Researcher: A phenylalanine on a helix, with acidic residues nearby, marks the site on our target, an Imm32 family immunity protein from Actinomycetes.

The target is: MTGGGVVLKLLREDSTGEMELSGTRSELLILVRDLRIGQGEIDMAKISDPSPYGRSLSRIEIRKASGNLRISSSGDGESLEVEGGLESLALLADNIDGFALEADQDDHLHVDYFPEHDYLADGSESLVVCIEGDAPELS

The starting nanobody is: EVQLVESGGGLVQPGGSLTLSCAASGFSFRFTPMAWYRQAPGKKRELVAFIFFLGYTSYMDSVKGRFTISRDNAKNSVYLQMNSLRAEDTAVYYCAASSHRGGELSWGQGTLVTVSS

A model of the two together, with the target as the first chain:
């Protein structure tokens, strides 16, 4: 029996499209690995109280494609979709990797499109990444 | 409160150099993408260069090889080294930070660079 651990959490506000992804450093590094591969599906924790967001999502889906990286929610609203060329996926992975290594709970990594963004595609939804490394379930 | 304060603008001759500086406060600078924009009279504001926290950089085509963006996280500062300046580089240069959700940028007041003989 493998032990149960905290998994990534993704909260979304549908009226704005704003999303927050949080997890421990090791959980974020799983995402980093799949972003670099350009393929992956990561199941996430369902959160009973998603406040101040409206709901939680259940999965991240990563797909290699071409061009700049698109971040969006799926048509059924249950998945975060991350799709783009390997170079763009690797840039996101590098940023999350460095963030997971160096950040604390007060830090936020913004992954937000702005005009002429070098690796994010227009139409990408707002994502912020946070660390949950200080939640010791064992105490 | 987010604050961005540019300095280092001035009058230079074509072929000259300037270093622009931007001091930042009021947000988590270390992980925030930073950029320089410029606006010449009668033109739209345009992205000149940006830098992510791990040092990844990008430049508009017309300044590649002449301009260098850099950051110093210990000083909460971002810089633009401008070499081989041309008359068409004349503009107000703005420091910008991607410190808001949804891609809204925070802006400094700007610093004027005039390249003229």
């Amino acid at each position: 029996m493998t032990g149960g651990g905290v998994v990534l959490k993704l909260l979304r506000e549908d009226s704005t499209g704003e999303m927050e992804l949080s997890g421990t450093r090791s959980e974020l590094l799983i995402l980093v690995r799949d972003l670099r591969i350009g393929q992956g599906e990561i199941d996430m924790a369902k959160i009973s109280d998603p406040s101040p967001y409206g709901r939680s999502l259940s999965r991240i889906e990563i797909r290699k494609a071409s061009g700049n990286l698109r971040i969006s929610s799926s048509g059924d609203g249950e998945s975060l979709e991350v799709e783009g060329g390997l170079e763009s996926l690797a840039l996101l992975a590098d940023n999350i990797d460095g963030f997971a290594l160096e950040a604390d709970q007060d830090d936020h990594l913004h992954v937000d499109y702005f005009p002429e963004h070098d690796y994010l595609a227009d139409g990408s939804e707002s994502l912020v990444v946070c660390i949950e490394g200080d939640a010791p379930e064992l105490s | 409160e987010v604050q961005l304060v540019e300095s280092g603008g001035g009058l230079v001759q074509p072929g000259g150099s300037l270093t622009l500086s931007c001091a930042a406060s009021g947000f988590s600078f270390r992980f925030t993408p930073m950029a320089w924009y410029r606006q010449a009279p009668g033109k739209k504001r345009e992205l000149v260069a940006f830098i992510f926290f791990l040092g990844y950089t990008s430049y508009m085509d017309s300044v590649k090889g002449r301009f260098t963006i850099s950051r110093d996280n210990a000083k909460n500062s971002v810089y633009l080294q401008m070499n081989s300046l041309r008359a068409e580089d004349t503009a107000v240069y703005y420091c910008a930070a991607s410190s808001h959700r949804g891609g809204e940028l925070s802006w400094g007041q700007g610093t004027l660079v005039t390249v003229s003989s």

Modeller: All structures and outcomes here are predictions, with no measured affinities behind them. Numbering runs sequentially along each chain. Mutations are always in the binder, and the residues they contact are the target's. Each candidate is compared with the reference, the best design so far.

Researcher: What does F31T+S58G do? Phe31 in CDR1 rests against Phe99, Glu102, Ala103 and Asp107, while Ser58 in CDR2 hydrogen-bonds to Asp118.

Modeller: It ranks far lower, with no reliable binding pose. Losing the ring, the hydroxyl or both could be responsible.

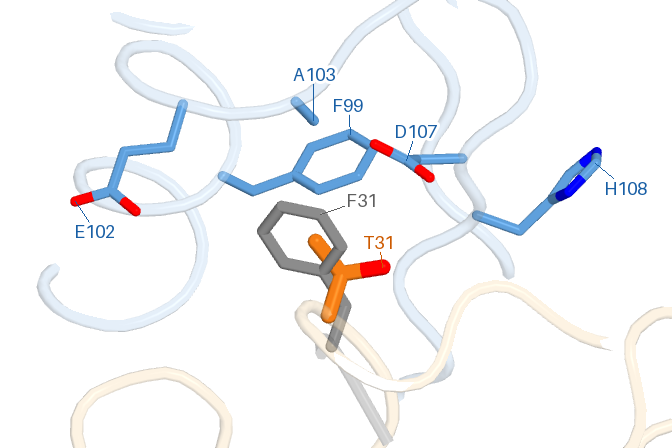
F31T near target Phe99, Glu102 and Asp107, with the old side chain gray, the new one orange and target residues blue. Here and below, any dashes link polar atoms that lie close in one sampled model; the text goes by what most predictions agree on, which may be fewer bonds.

Researcher: And R30I+R101Y? Arg30 in CDR1 forms a salt bridge with Glu102. Arg101 in CDR3 touches Glu18, His110 and Val128, and hydrogen-bonds to target Tyr53 and the Met19 backbone.

Modeller: The pair is predicted to diminish binding. The pose is uncertain, but removing positive charges plausibly suits this acidic site poorly.

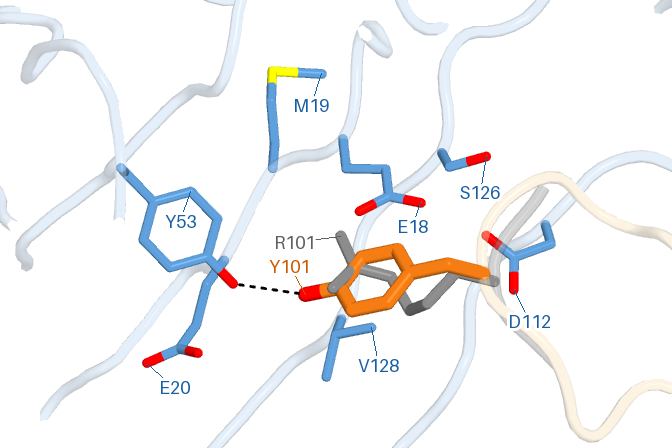
R101Y near target Glu18, Met19, Tyr53 and Val128.

Researcher: H100R+G102V changes CDR3, where His100 grazes His110 and Asp112, and the Gly102 backbone hydrogen-bonds to Asp112 and Ser126.

Modeller: That ranks lower and cannot be placed with confidence. Branched valine may obstruct the backbone's close approach, though the arginine could also contribute.

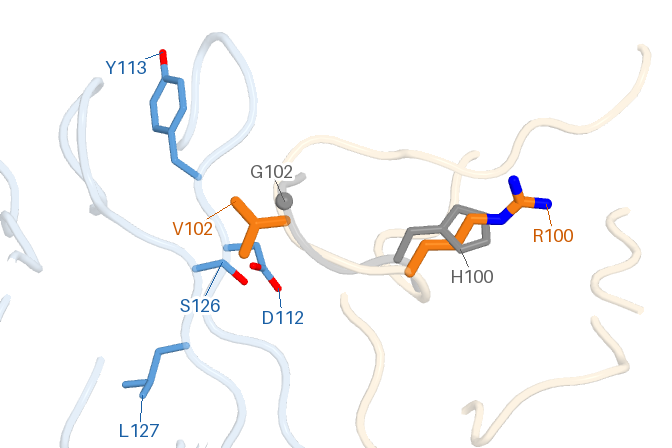
H100R+G102V laid onto the earlier pose, near target Asp112 and Ser126.

Researcher: What about F31I+R101Q, replacing the ring against Phe99 and the arginine against Glu18?

Modeller: It is predicted to destabilize the complex greatly, leaving no dependable pose. Hydrophobic isoleucine may not substitute for a flat ring, or neutral glutamine for a charge.

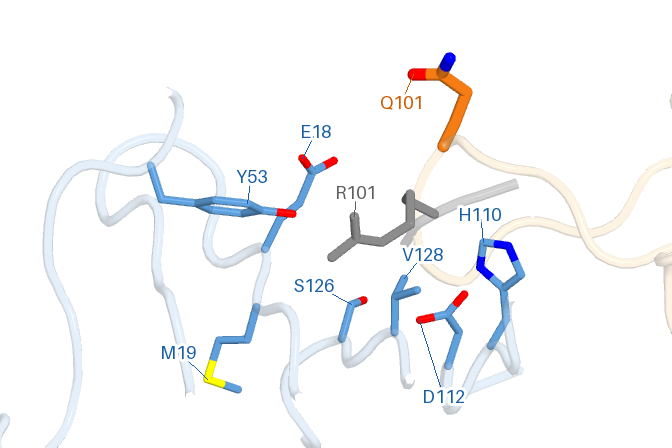
R101Q near target Glu18, His110 and Val128.

Researcher: How does L54H fare? Leu54 in CDR2 lies against helical Asp94 and Gly98.

Modeller: It is predicted to be harmless, without improving on the reference, so it is not kept. Histidine only brushes Asp94, and hydrogen bonds from binder Arg101 to Met19 and Gly102 to Asp112 disappear. These losses don't explain the similar rank.

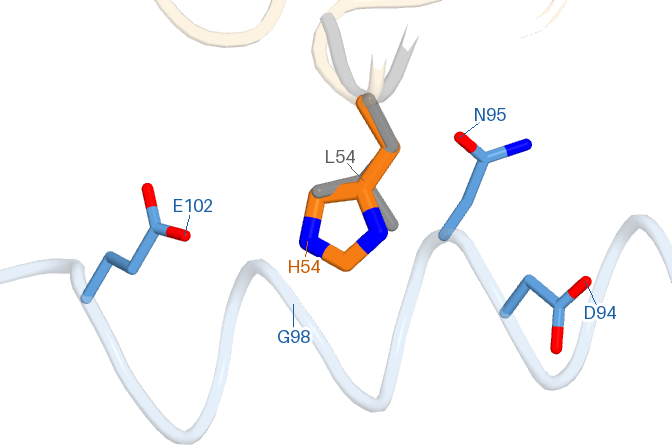
L54H near target Asp94, Asn95 and Gly98.

Researcher: And R101V alone, at the arginine reaching Glu18, His110 and Val128?

Modeller: The modelled interaction gets weaker, and no clear pose emerges. Arginine's length or charge probably matters, which also fits the tyrosine and glutamine candidates.

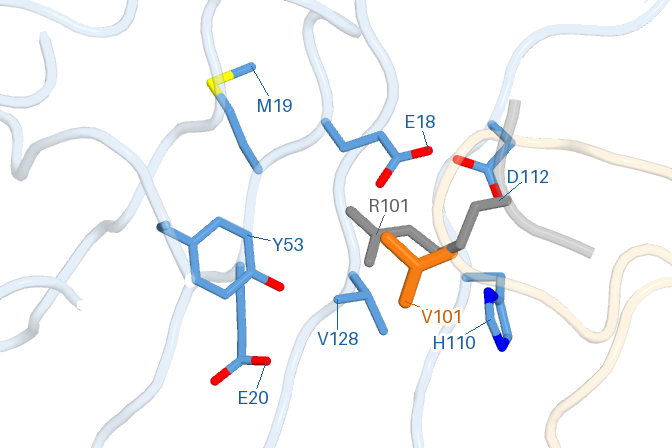
R101V near target Glu18, Tyr53 and His110.

Researcher: F31G changes just the residue lying against Phe99 and Ala103.

Modeller: It is predicted to be harmful. The new contacts are uncertain, but this isolates Phe31, whose ring likely covers a nonpolar patch that glycine cannot.

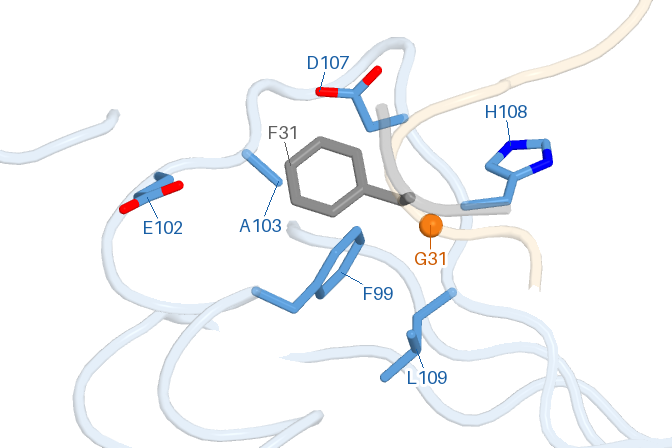
F31G near target Phe99, Ala103 and Leu109.

Researcher: What of F53Y+S98T? Phe53 in CDR2 sits on Asn95, Gly98, Phe99 and Leu109, and Ser98 in CDR3 touches Phe114.

Modeller: This candidate ranks far lower and lacks a trustworthy pose. An added hydroxyl or methyl may be hard to accommodate, but their effects can't be separated.

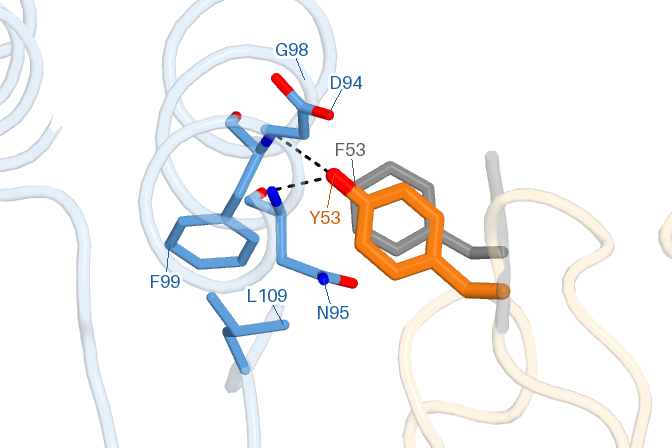
F53Y near target Asn95, Gly98, Phe99 and Leu109.

Researcher: And S58Y+G103D? Ser58 bonds to Asp118, while Gly103 in CDR3 skims Asp112, Tyr113 and Phe114.

Modeller: Together they are predicted to destabilize the complex, and the pose is unresolved. Tyrosine might crowd Asp118, or the new aspartate might repel Asp112.

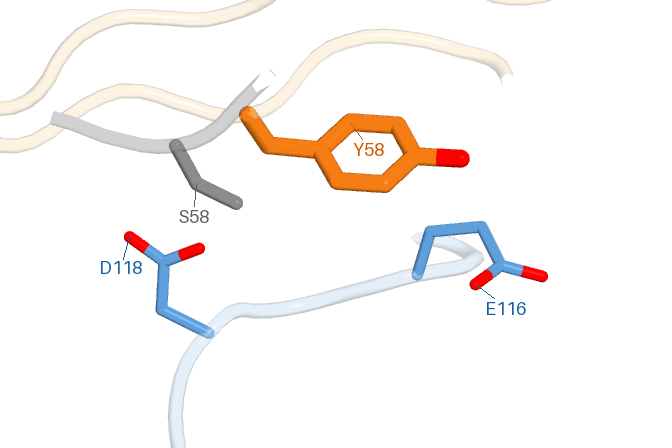
S58Y near target Glu116 and Asp118.

Researcher: F52I+G55H changes CDR2, where Phe52 leans on His117 and Tyr119, and Gly55 has no consistent contact.

Modeller: It ranks higher and becomes the reference. Ile52 keeps Tyr119, and His55 finds no steady partner. Binder Phe31 now reaches Leu109, and Leu54 reaches Asn95. The smaller isoleucine may let its neighbours settle closer, though neither mutation is isolated.

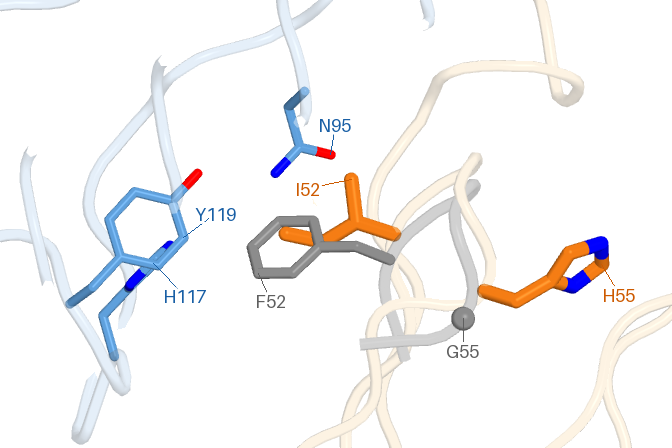
F52I+G55H near target Asn95, His117 and Tyr119.

Researcher: What does F53I+S98M do to that design? Phe53 covers Asn95, Gly98 and Phe99, and Ser98 meets Phe114.

Modeller: The modelled interaction weakens. Met98 touches Asp112 and Phe114, but Ile53 retains only Asn95, and binder Leu54 loses Asp94 and Asn95. Reduced coverage of the helix probably outweighs anything methionine adds.

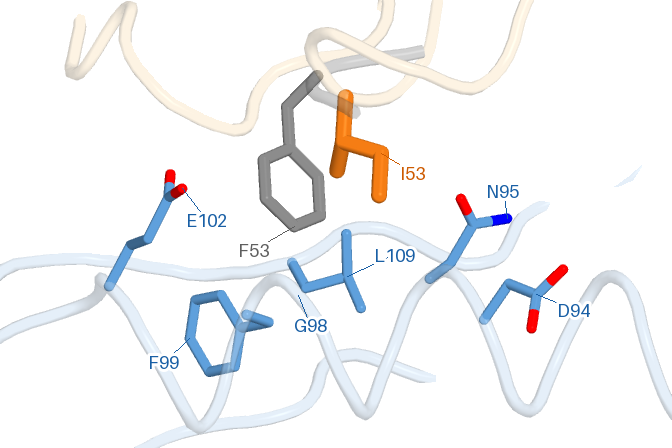
F53I near target Asn95, Gly98 and Phe99.

Researcher: And R30K? In this reference, Arg30 only grazes Glu102.

Modeller: It is predicted to boost binding greatly and is carried forward. Lys30 forms a salt bridge with Glu102. Binder Phe31 gains a backbone-to-backbone hydrogen bond with His110, and Phe50 meets Tyr119, although Ser58 stops packing against Asp118. The shorter lysine may pair its charge while letting CDR1 sit closer.

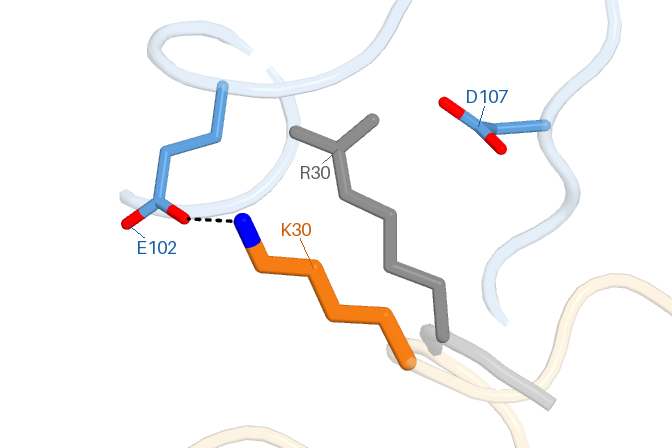
R30K near target Glu102 and Asp107.

Researcher: K30Y+A35M changes that partner of Glu102 and a CDR1 alanine with no regular contact.

Modeller: It ranks far lower. Tyr30 touches and hydrogen-bonds to Glu102, and Met35 reaches Phe114. However, the salt bridge and Phe31's bond to His110 are gone, as are contacts from Phe50 to Tyr119 and Phe53 to Leu109. Lost charge or added bulk may unseat the binder.

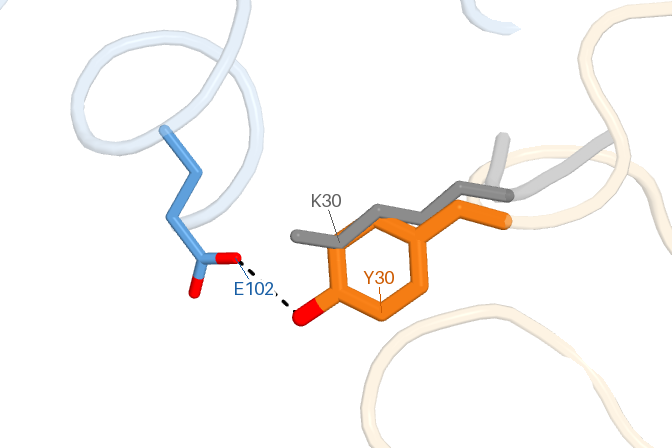
K30Y beside target Glu102.

Researcher: How about F53N? Phe53 currently contacts Asn95, Gly98, Phe99, Glu102 and Leu109.

Modeller: The modelled interaction gets much weaker. Asn53 only hydrogen-bonds to Asn95. Binder Ser58 regains its packing on Asp118, but the contacts gained with R30K vanish. A small polar amide apparently cannot replace a ring lying over the space that target Gly98 leaves open.

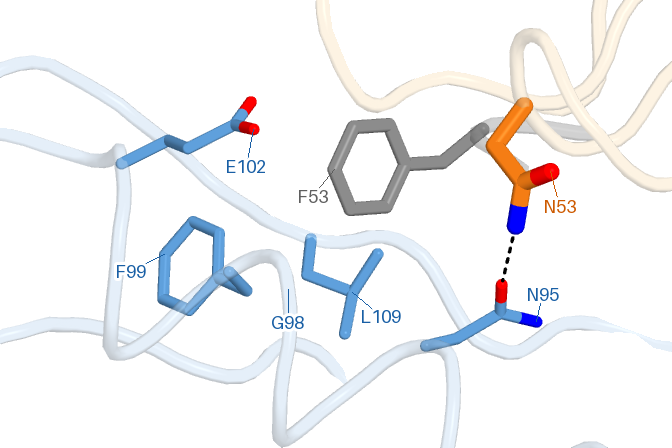
F53N near target Asn95, Gly98, Phe99 and Leu109.

Researcher: And F53Y+S58N? Phe53 occupies that same patch, while Ser58 hydrogen-bonds to His117 and Asp118.

Modeller: That is predicted to be very harmful. The tyrosine stays on the helix and hydrogen-bonds to Glu102 and the Gly98 backbone, but loses Leu109. Asn58 keeps only Asp118, and binder Phe31 loses its bond to His110. The hydroxyl may displace the ring, though both F53Y candidates carry another mutation.

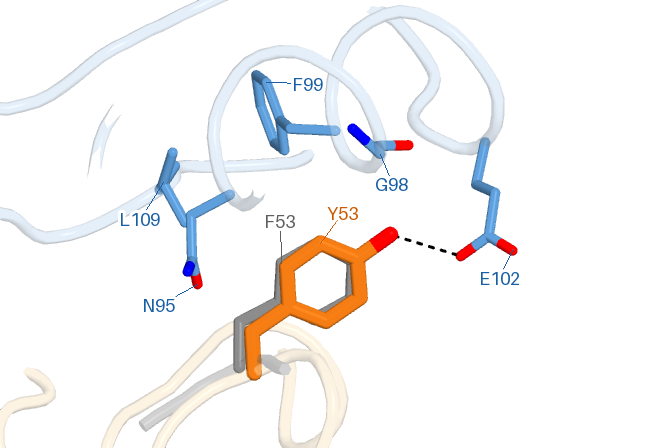
F53Y near target Gly98, Glu102 and Leu109.

Researcher: What about H55R+H100G? His55 has no steady partner, and His100 just brushes His110.

Modeller: The pair is predicted to stabilize the complex and joins the reference. Arg55 forms a salt bridge with Asp94, while Gly100 still only brushes His110. Binder Tyr56 gains a hydrogen bond to the Tyr119 backbone, and Arg101 trades target Glu20, Tyr53 and Val128 for a salt bridge with Glu18. The added charge, a more flexible CDR3 or both could help.

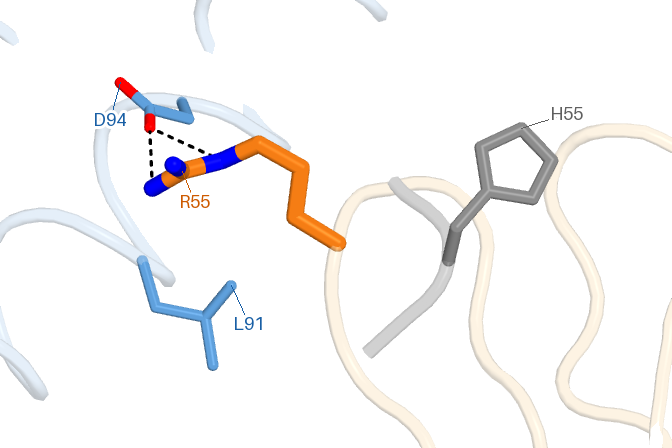
H55R near target Leu91 and Asp94, with the old binder laid onto the new pose.

Researcher: S98E+S99K alters CDR3. Ser98 now hydrogen-bonds to His110 and Asp112 and touches Phe114, while Ser99 skims His110.

Modeller: It is predicted to diminish binding sharply, with no reliable pose. Glutamate beside Asp112 would plausibly be repelled, although the lysine may share responsibility.

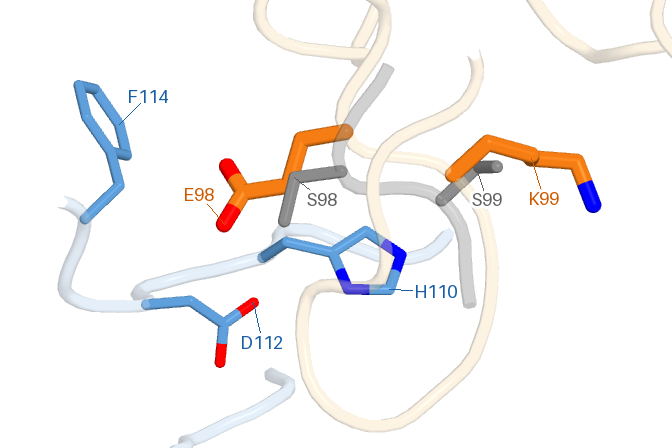
S98E+S99K near target His110, Asp112 and Phe114.

Researcher: And I52F+G102A? Ile52 rests on Leu91 and Tyr119, and the Gly102 backbone bonds to Glu18 and Ser126.

Modeller: This ranks far lower. Phe52 touches Asn95 and Tyr119, Ala102 loses the backbone bonds and merely grazes Ser126, and binder Phe50 loses Tyr119. Extra bulk at either position may spoil a close fit.

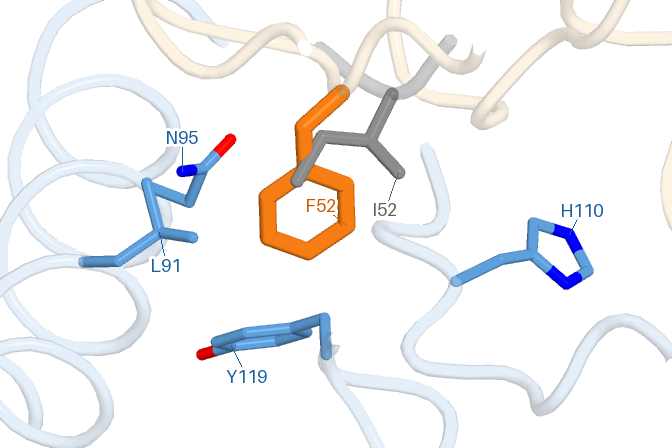
I52F near target Leu91, Asn95 and Tyr119.

Researcher: Which design is best overall?

Modeller: The one carrying R30K+F52I+G55R+H100G, which ranks far higher than the start and has a confidently predicted interface: EVQLVESGGGLVQPGGSLTLSCAASGFSFKFTPMAWYRQAPGKKRELVAFIIFLRYTSYMDSVKGRFTISRDNAKNSVYLQMNSLRAEDTAVYYCAASSGRGGELSWGQGTLVTVSS

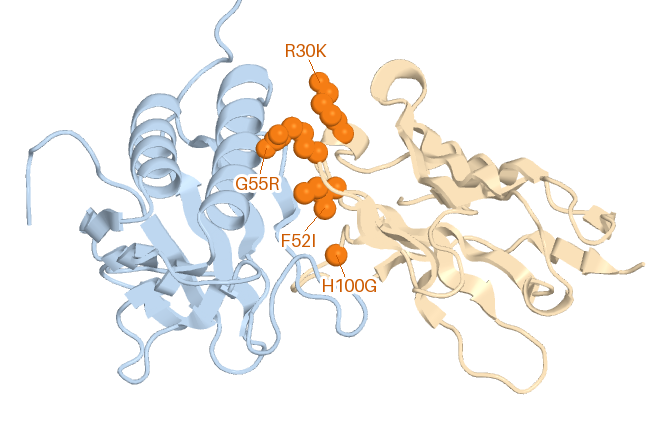
The final complex, with the target pale blue, the binder pale orange and side chains that differ from the start as orange spheres.

Researcher: So what does this target want from a binder?

Modeller: The predictions favor phenylalanines at binder positions 31 and 53, covering the patch around target Phe99 and Leu109. Around these they favor positive charges: Lys30 for Glu102, Arg101 for Glu18 and probably Arg55 for Asp94. On the weaker evidence of paired mutations, they prefer Ile52 against Leu91 and Tyr119, small hydrogen-bonding serines at 58 and 98, and glycine at 102. Position 54 tolerates histidine. They argue against shrinking those phenylalanines or making them polar, against removing the positive charges and, more tentatively, against adding bulk or acidic side chains where CDR3 approaches target Asp112.